# Reshaping a minibinder against a cupin barrel protein

We began with a helical minibinder of 88 residues, set against its target, Cupin 2 conserved barrel domain protein.

Target sequence: MKISKLDDMFKGWFVGNFDPTLLKTNDVEVAVKSYKKGDYEEAHFHKIATEITVIVSGKVKMNGQTYVAGDIIVIEPNESTDFEALEESVNVVVKHPGANDDKYLVES

Starting design: GLNMEGYTPDQKRIVRLFERMVARANRGEKASPADIDEFYTLLRGSKDLDFKRALSKYIRELWANPRARAMIKQLDKVDGYQALMNVR

Here is the predicted structure of the unmutated complex.
Amino acid sequence: MKISKLDDMFKGWFVGNFDPTLLKTNDVEVAVKSYKKGDYEEAHFHKIATEITVIVSGKVKMNGQTYVAGDIIVIEPNESTDFEALEESVNVVVKHPGANDDKYLVES
Amino acid sequence: GLNMEGYTPDQKRIVRLFERMVARANRGEKASPADIDEFYTLLRGSKDLDFKRALSKYIRELWANPRARAMIKQLDKVDGYQALMNVR
Repeated sequence: MKISKLDDMFKGWFVGNFDPTLLKTNDVEVAVKSYKKGDYEEAHFHKIATEITVIVSGKVKMNGQTYVAGDIIVIEPNESTDFEALEESVNVVVKHPGANDDKYLVES
Repeated sequence: GLNMEGYTPDQKRIVRLFERMVARANRGEKASPADIDEFYTLLRGSKDLDFKRALSKYIRELWANPRARAMIKQLDKVDGYQALMNVR
């Protein structure tokens, strides 16, 4: 049995090609993300990865829609998304496959 | 270190402040409060997502170093930094 702390993981990524990690792999990335009210990400997309976000607690806005605890959002490759935490929130994020440098800005 | 070619003066200053904080961490020293304040002021004013991605990749490389990681975790507790570094 191994014990670790989430805040020792890079941006909450506890599975994937990171150092440290609990399971080093390129097949998948898994994180627990904590947000403060007002935290946001500008619109971006992935070319390779499918991104699955589970809202565990709190309230978030993605692509103009509000999501709450129990909601699961799937973002496909080449689909753009933004993100704003409307209150203190906790998410689980899964990316399949794992891919470094797969995040692209939405160009005007 | 980051290749700063093509960066604005503010972006270069952000990188230099960050590298100074890393150097202090490697000596077992805490980042100065003044450096932390200036770093966040400049970073909050930046809208260049490519620059923020480059900085995030640099932080990812440093994360294997426990002293740099402890310093970066201290920065995470200051308002505004966590929003930048929690990019999915």

The binder's third helix lay across the target's loops, with I59, R60 and W63 gathered around target F10. Its fourth helix faced target D7 and D8, and its last residue, R88, paired with target E41. All structures and binding effects here were predicted by computation, and none was measured experimentally.

Each step mutated the baseline, meaning the best design so far.

## D to G at position 50, K to F at position 57

In the third helix, K57 formed a salt bridge with target D101, while D50 had no lasting partner. With glycine and phenylalanine, the predicted association seemed to deteriorate, so we kept the starting design. The binder could no longer be placed reliably. The lost charge pair or a helix loosened by glycine might have been responsible.

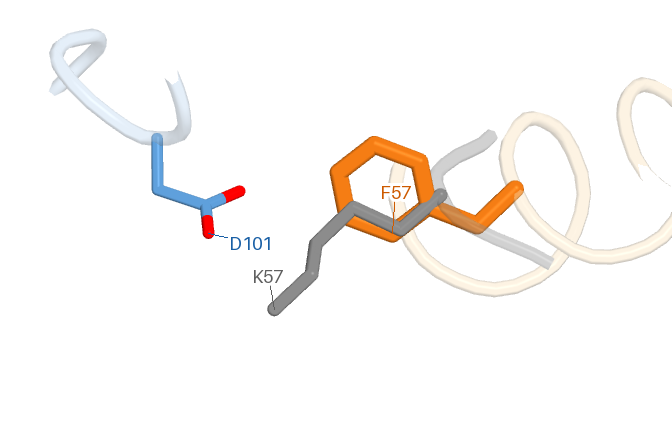
K to F at position 57 near target D101, with the old side chain gray, the new one orange and target residues blue. Here and below, any dashes link polar atoms that lie close in one sampled model; some don't hold up in repeat predictions, and the text doesn't count them.

## S to V at position 56, V to D at position 87

Binder S56 grazed target F10 and K11, and V87, in the tail, made no stable contact. When both mutations were modeled, the complex was stabilized, and this became the baseline.

Neither new side chain engaged much, but the binder shifted: its N86 hydrogen-bonded to target E41, and its R88 settled against target F18 and E29. The benefit probably came through that repositioning.

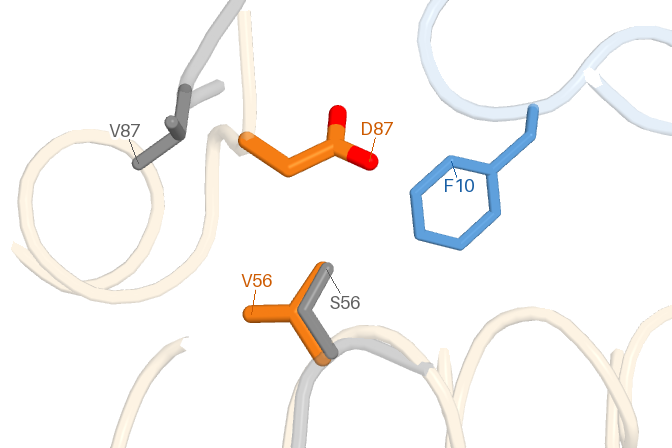
V to D at position 87 and S to V at position 56 near target F10, with the old binder laid onto the new pose.

## I to Q at position 59

Binder I59 rested on target F10. With glutamine, the modeled complex seemed far more tightly bound, and we carried the mutation forward. Q59 still lay against F10 and added a hydrogen bond to target K11. Glutamine likely suited both neighbors, offering its methylene groups to the ring and its amide to the lysine.

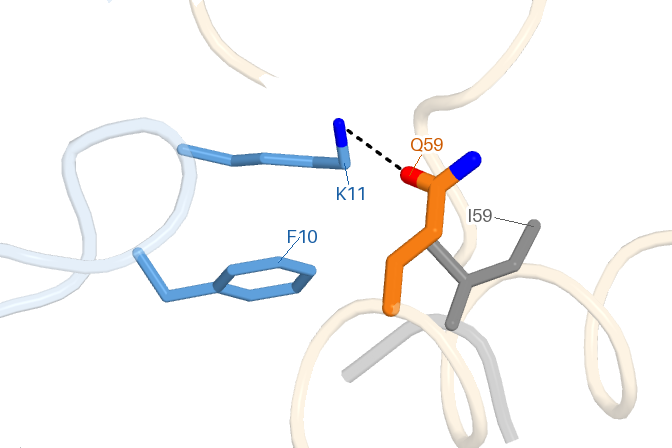
I to Q at position 59, beside target F10 and K11.

## R to Q at position 60

Binder R60 lay against target F10, F18 and D19, hydrogen-bonding to the D19 backbone. Glutamine left predicted binding about level, and the baseline kept its arginine. Q60 preserved the F10 contact and the backbone bond, suggesting that positive charge was dispensable here.

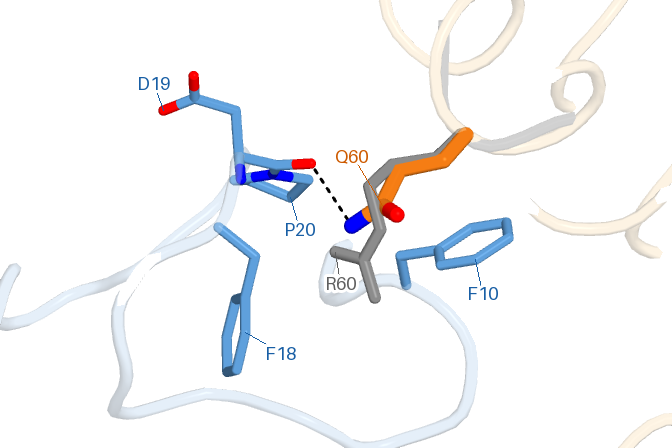
R to Q at position 60, beside target F10, F18 and D19.

## R to H at position 60, Q to S at position 82

Binder R60 was replaced again, along with Q82, which brushed target S34 from the fifth helix. The predicted association seemed to weaken, and the baseline stood. H60 kept the bond to target D19 but lost F18, and S82 had no steady partner. Since glutamine had given up F18 harmlessly, the contacts offered no clear explanation.

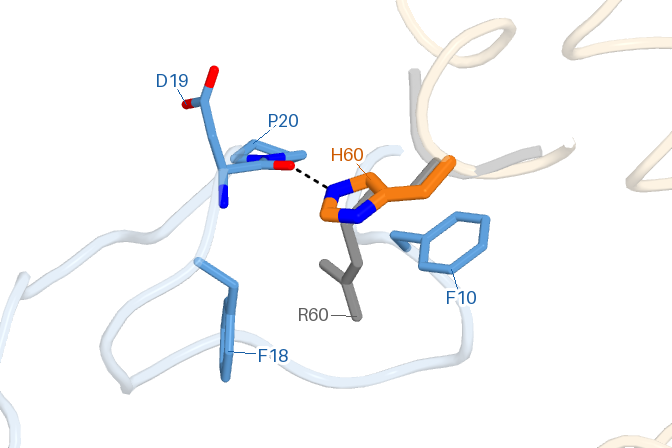
R to H at position 60, near target F10, F18 and D19.

## R to M at position 60, N to D at position 86

Binder R60 hydrogen-bonded to target D19, and N86 to target E41. When this pair of mutations was modeled, the complex was destabilized, and we kept neither. Methionine could not make the backbone bond, and D86 put a negative charge beside E41. Either could have hurt.

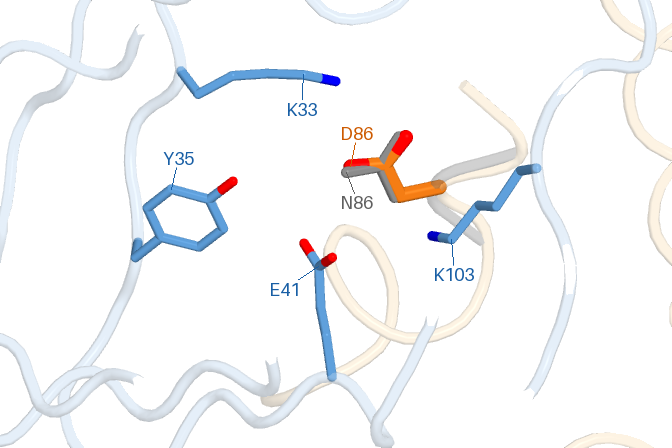
N to D at position 86, near target E41 and K103.

## K to R at position 73, R to W at position 88

Binder K73 paired with target D7 and D8. Binder R88 lay on target W13 and F18, formed a salt bridge with E29 and hydrogen-bonded to its surroundings. With both mutations, the modeled complex seemed far more loosely bound, and we set them aside.

R73 retained the D8 bridge, but W88 touched only target N100. Losing the tail's network was the likelier cause.

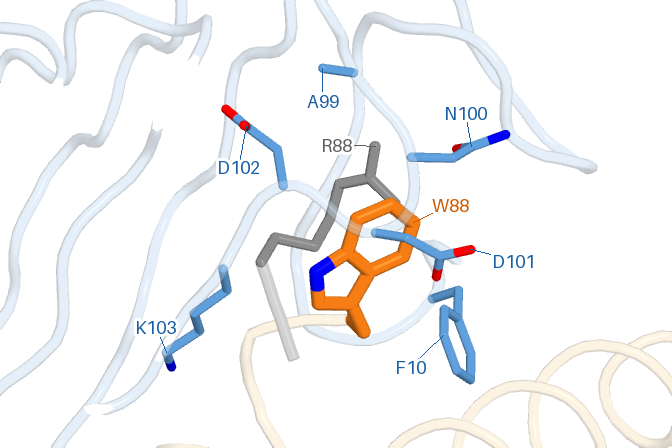
R to W at position 88 near target N100, with the old binder laid onto the new pose.

## R to K at position 60, Q to S at position 82

Binder R60 spanned target F10, F18 and D19, while Q82 skimmed target S34. Lysine and serine sent predicted binding far below the baseline, which stayed. K60 reached only F10. The earlier histidine variant shared this serine and suffered less, so lysine seemed the poorer fit, perhaps because it missed the D19 backbone.

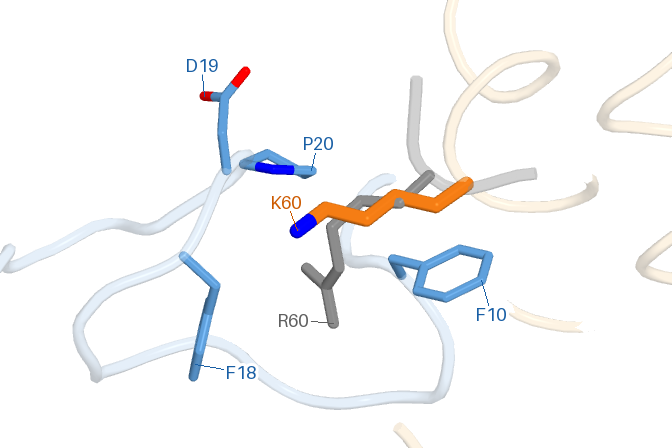
R to K at position 60, beside target F10, F18 and D19.

## R to W at position 60, R to G at position 88

Both binder arginines touched target F18, one from the helix and one from the tail. When their replacements were modeled, the complex was greatly destabilized, and we dropped them. W60 kept the old partners, whereas G88 had only a backbone hydrogen bond to target K95. That pointed toward the missing tail side chain, without isolating it.

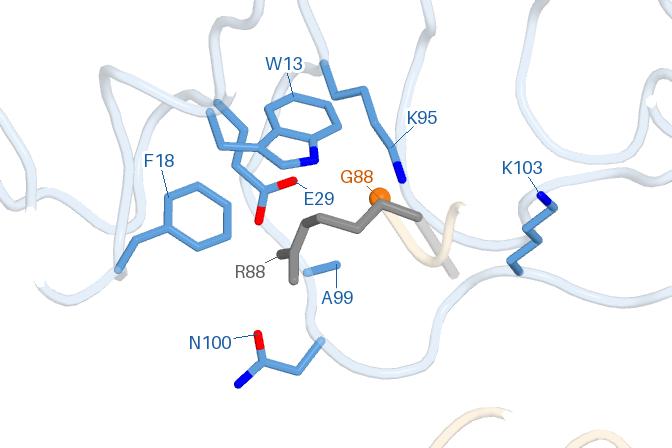
R to G at position 88, near target W13, F18, E29 and K95.

## R to F at position 60, W to Y at position 63

A helical turn from R60 and its bond to target D19, binder W63 covered target D8, M9, F10 and P20 and bonded to the D8 backbone. With both mutations, the predicted association seemed to deteriorate sharply, leaving the baseline unchanged.

F60 kept its packing without the hydrogen bond, and Y63 left D8 to bond to the M9 backbone. Aromatic bulk alone apparently did not suffice.

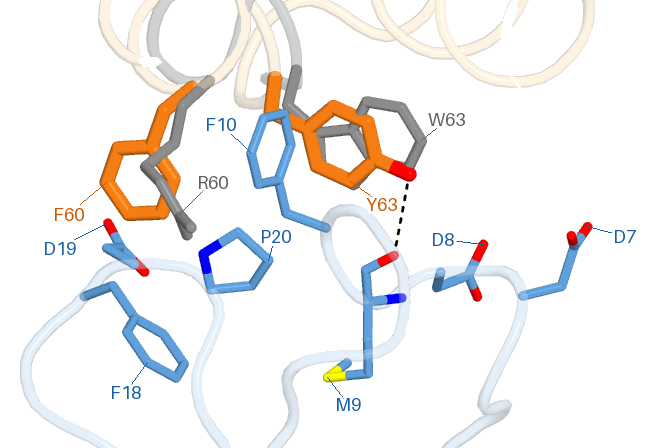
W to Y at position 63 and R to F at position 60, near target D8, M9, F10 and D19.

## R to Y at position 53, R to G at position 88

Binder R53 and R88 formed salt bridges with target D101 and E29, respectively. Modeled with tyrosine and glycine, the complex was much less stable, so both arginines stayed. Y53 still hydrogen-bonded to D101, and G88 held only target H46, through its backbone. Losing both charge pairs and the tail's packing probably contributed.

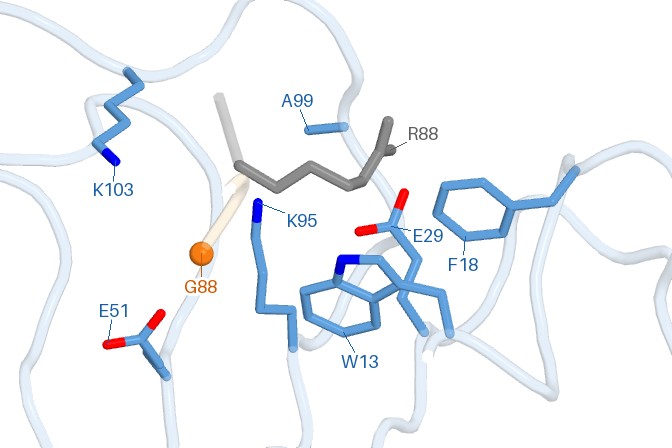
R to G at position 88, beside target W13, F18 and E29.

## L to K at position 49, R to I at position 60

Binder L49 nestled against target Y104 and L105, and R60 against target F10, F18 and D19. With these mutations, the predicted complex seemed much looser, and neither was retained. K49 only skimmed that strand, I60 touched only F10, and binder Q59 lost its bond to target K11. Poorer packing at both sites was a plausible cause.

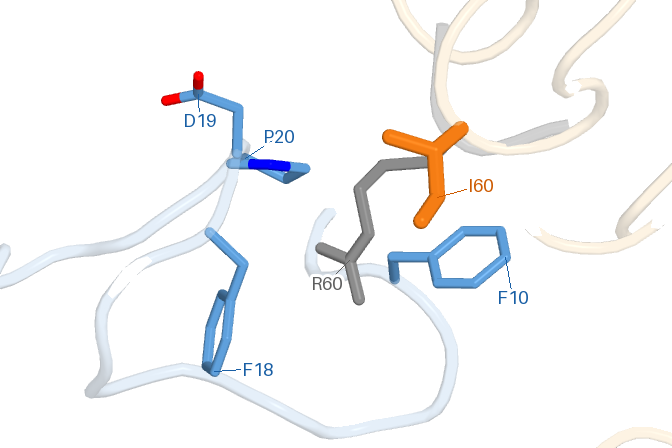
R to I at position 60, near target F10, F18 and D19.

## D to P at position 79, D to V at position 87

Binder D79, in a loop, formed a salt bridge with target K36, and D87 grazed target K103. Proline and the returning valine raised predicted binding, giving a new baseline.

P79 rested against K36, V87 remained peripheral, and binder V56 gained contact with target K11. Proline may have stiffened the loop, or shedding negative charge may have suited this acidic target.

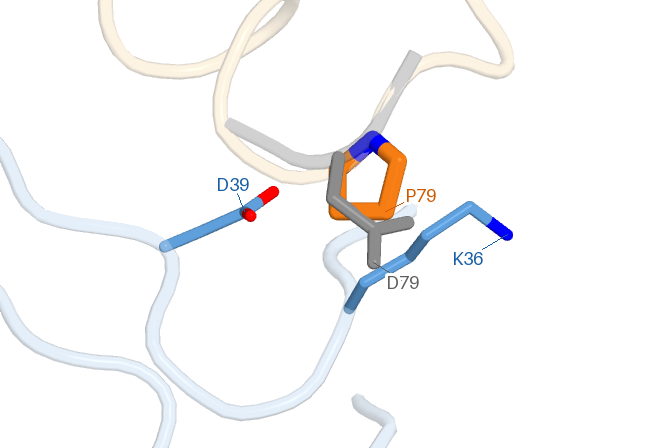
D to P at position 79, beside target K36 and D39.

## R to L at position 53, R to W at position 88

Binder R53 still paired with target D101, and R88 with target E29. When leucine and tryptophan were modeled, the complex was strongly destabilized, and the baseline held. L53 still touched D101, and W88 lay on target W13 and F18 and hydrogen-bonded to E29. Such neutral contacts apparently could not replace the salt bridges.

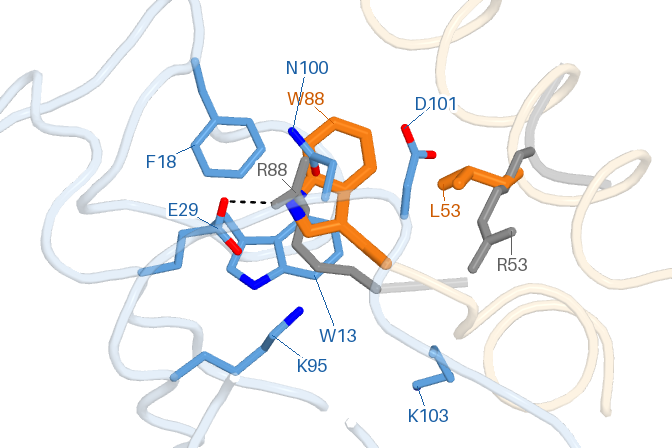
R to W at position 88 and R to L at position 53, near target W13, E29 and D101.

## N to Y at position 86

Binder N86 hydrogen-bonded to target E41 and, through its backbone, to target K103. With tyrosine, the modeled complex seemed far less tightly bound, so asparagine stayed. Y86 reached target Y35 but lost the E41 bond, and binder R60 let go of target D19. The larger ring may have nudged the binder out of register.

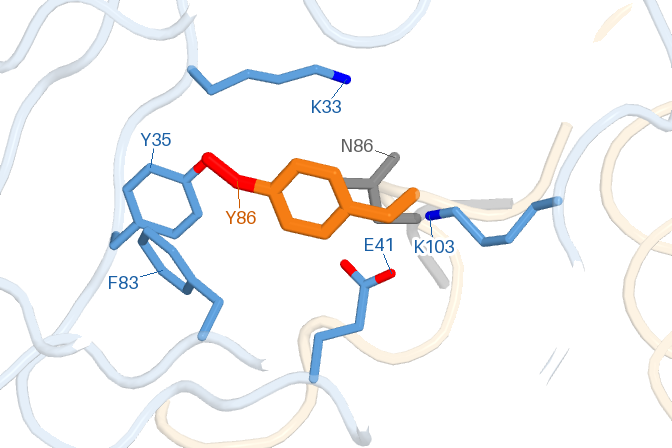
N to Y at position 86, beside target Y35, E41 and K103.

## R to I at position 60, R to M at position 88

The two binder arginines shared target F18 and held target D19 and E29, respectively. Hydrophobic replacements pushed predicted binding far down and were discarded. I60 kept only target F10, and M88 made just a backbone bond with target D102. Nonpolar chains presumably could not satisfy these partly polar sites.

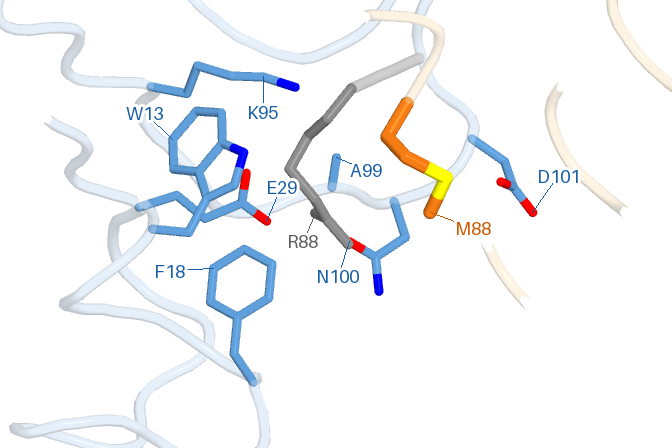
R to M at position 88, near target W13, F18 and E29.

## R to K at position 60, R to V at position 69

Binder R60 held the backbone of target D19, while R69 paired with target D8 from the fourth helix. With lysine and valine, the predicted association seemed to worsen, and we kept the baseline. K60 again touched only target F10, and V69 had no lasting contact. Either loss might have mattered.

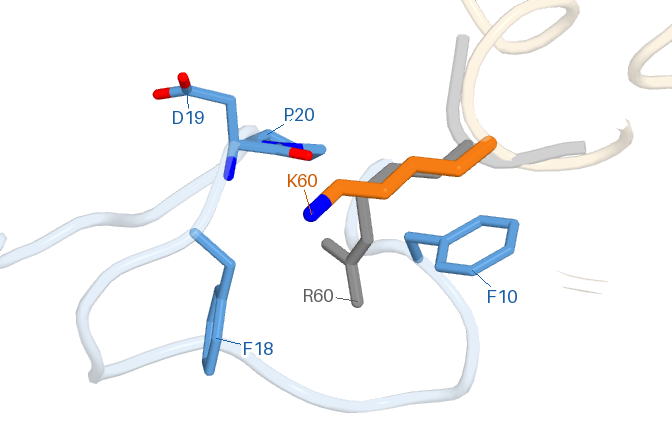
R to K at position 60, near target F10, F18 and D19.

## Q to R at position 59

Binder Q59 lay on target F10 and hydrogen-bonded to target K11. Arginine took predicted binding far below the baseline and was not kept. No reliable placement emerged, so we could only suspect that a longer, positive side chain was crowded or repelled by K11.

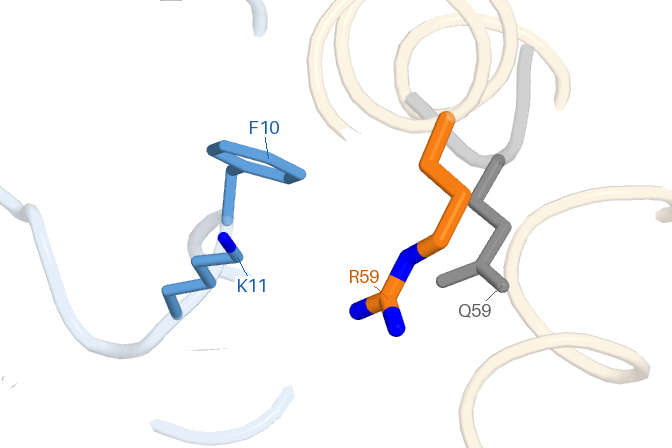
Q to R at position 59, beside target F10 and K11.

## The final design and what this target wanted

The best design carried S to V at position 56, I to Q at position 59 and D to P at position 79, with position 87 back at valine. It was predicted to bind far better than the start, through a confidently modeled interface.

Final design: GLNMEGYTPDQKRIVRLFERMVARANRGEKASPADIDEFYTLLRGSKDLDFKRALVKYQRELWANPRARAMIKQLDKVPGYQALMNVR

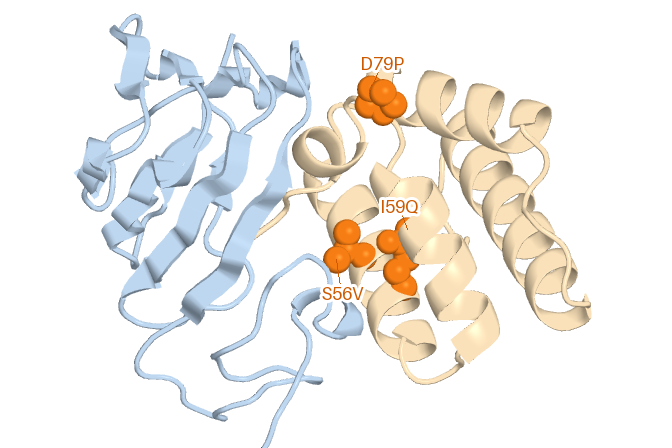
The whole final complex, with the target pale blue, the binder pale orange and side chains that differ from the start as orange spheres.

Around target F10, the predictions favored packing combined with hydrogen bonds: on the binder, glutamine at 59 for target K11, arginine or glutamine at 60 for the backbone of target D19, and tryptophan at 63. In the tail, they favored a compact asparagine at 86 beside target E41, and arginine at 88 to meet both the target's aromatic rings and its E29.

Binder L49, V56 and P79 added packing, while R53, R69 and K73 met target acids, although these, like W63 and R88, were only ever changed alongside another residue.

The predictions most directly disfavored arginine at 59 and tyrosine at 86. Paired mutations also argued against an acid at 86, lysine or purely hydrophobic residues at 60, and giving up the arginine at 88.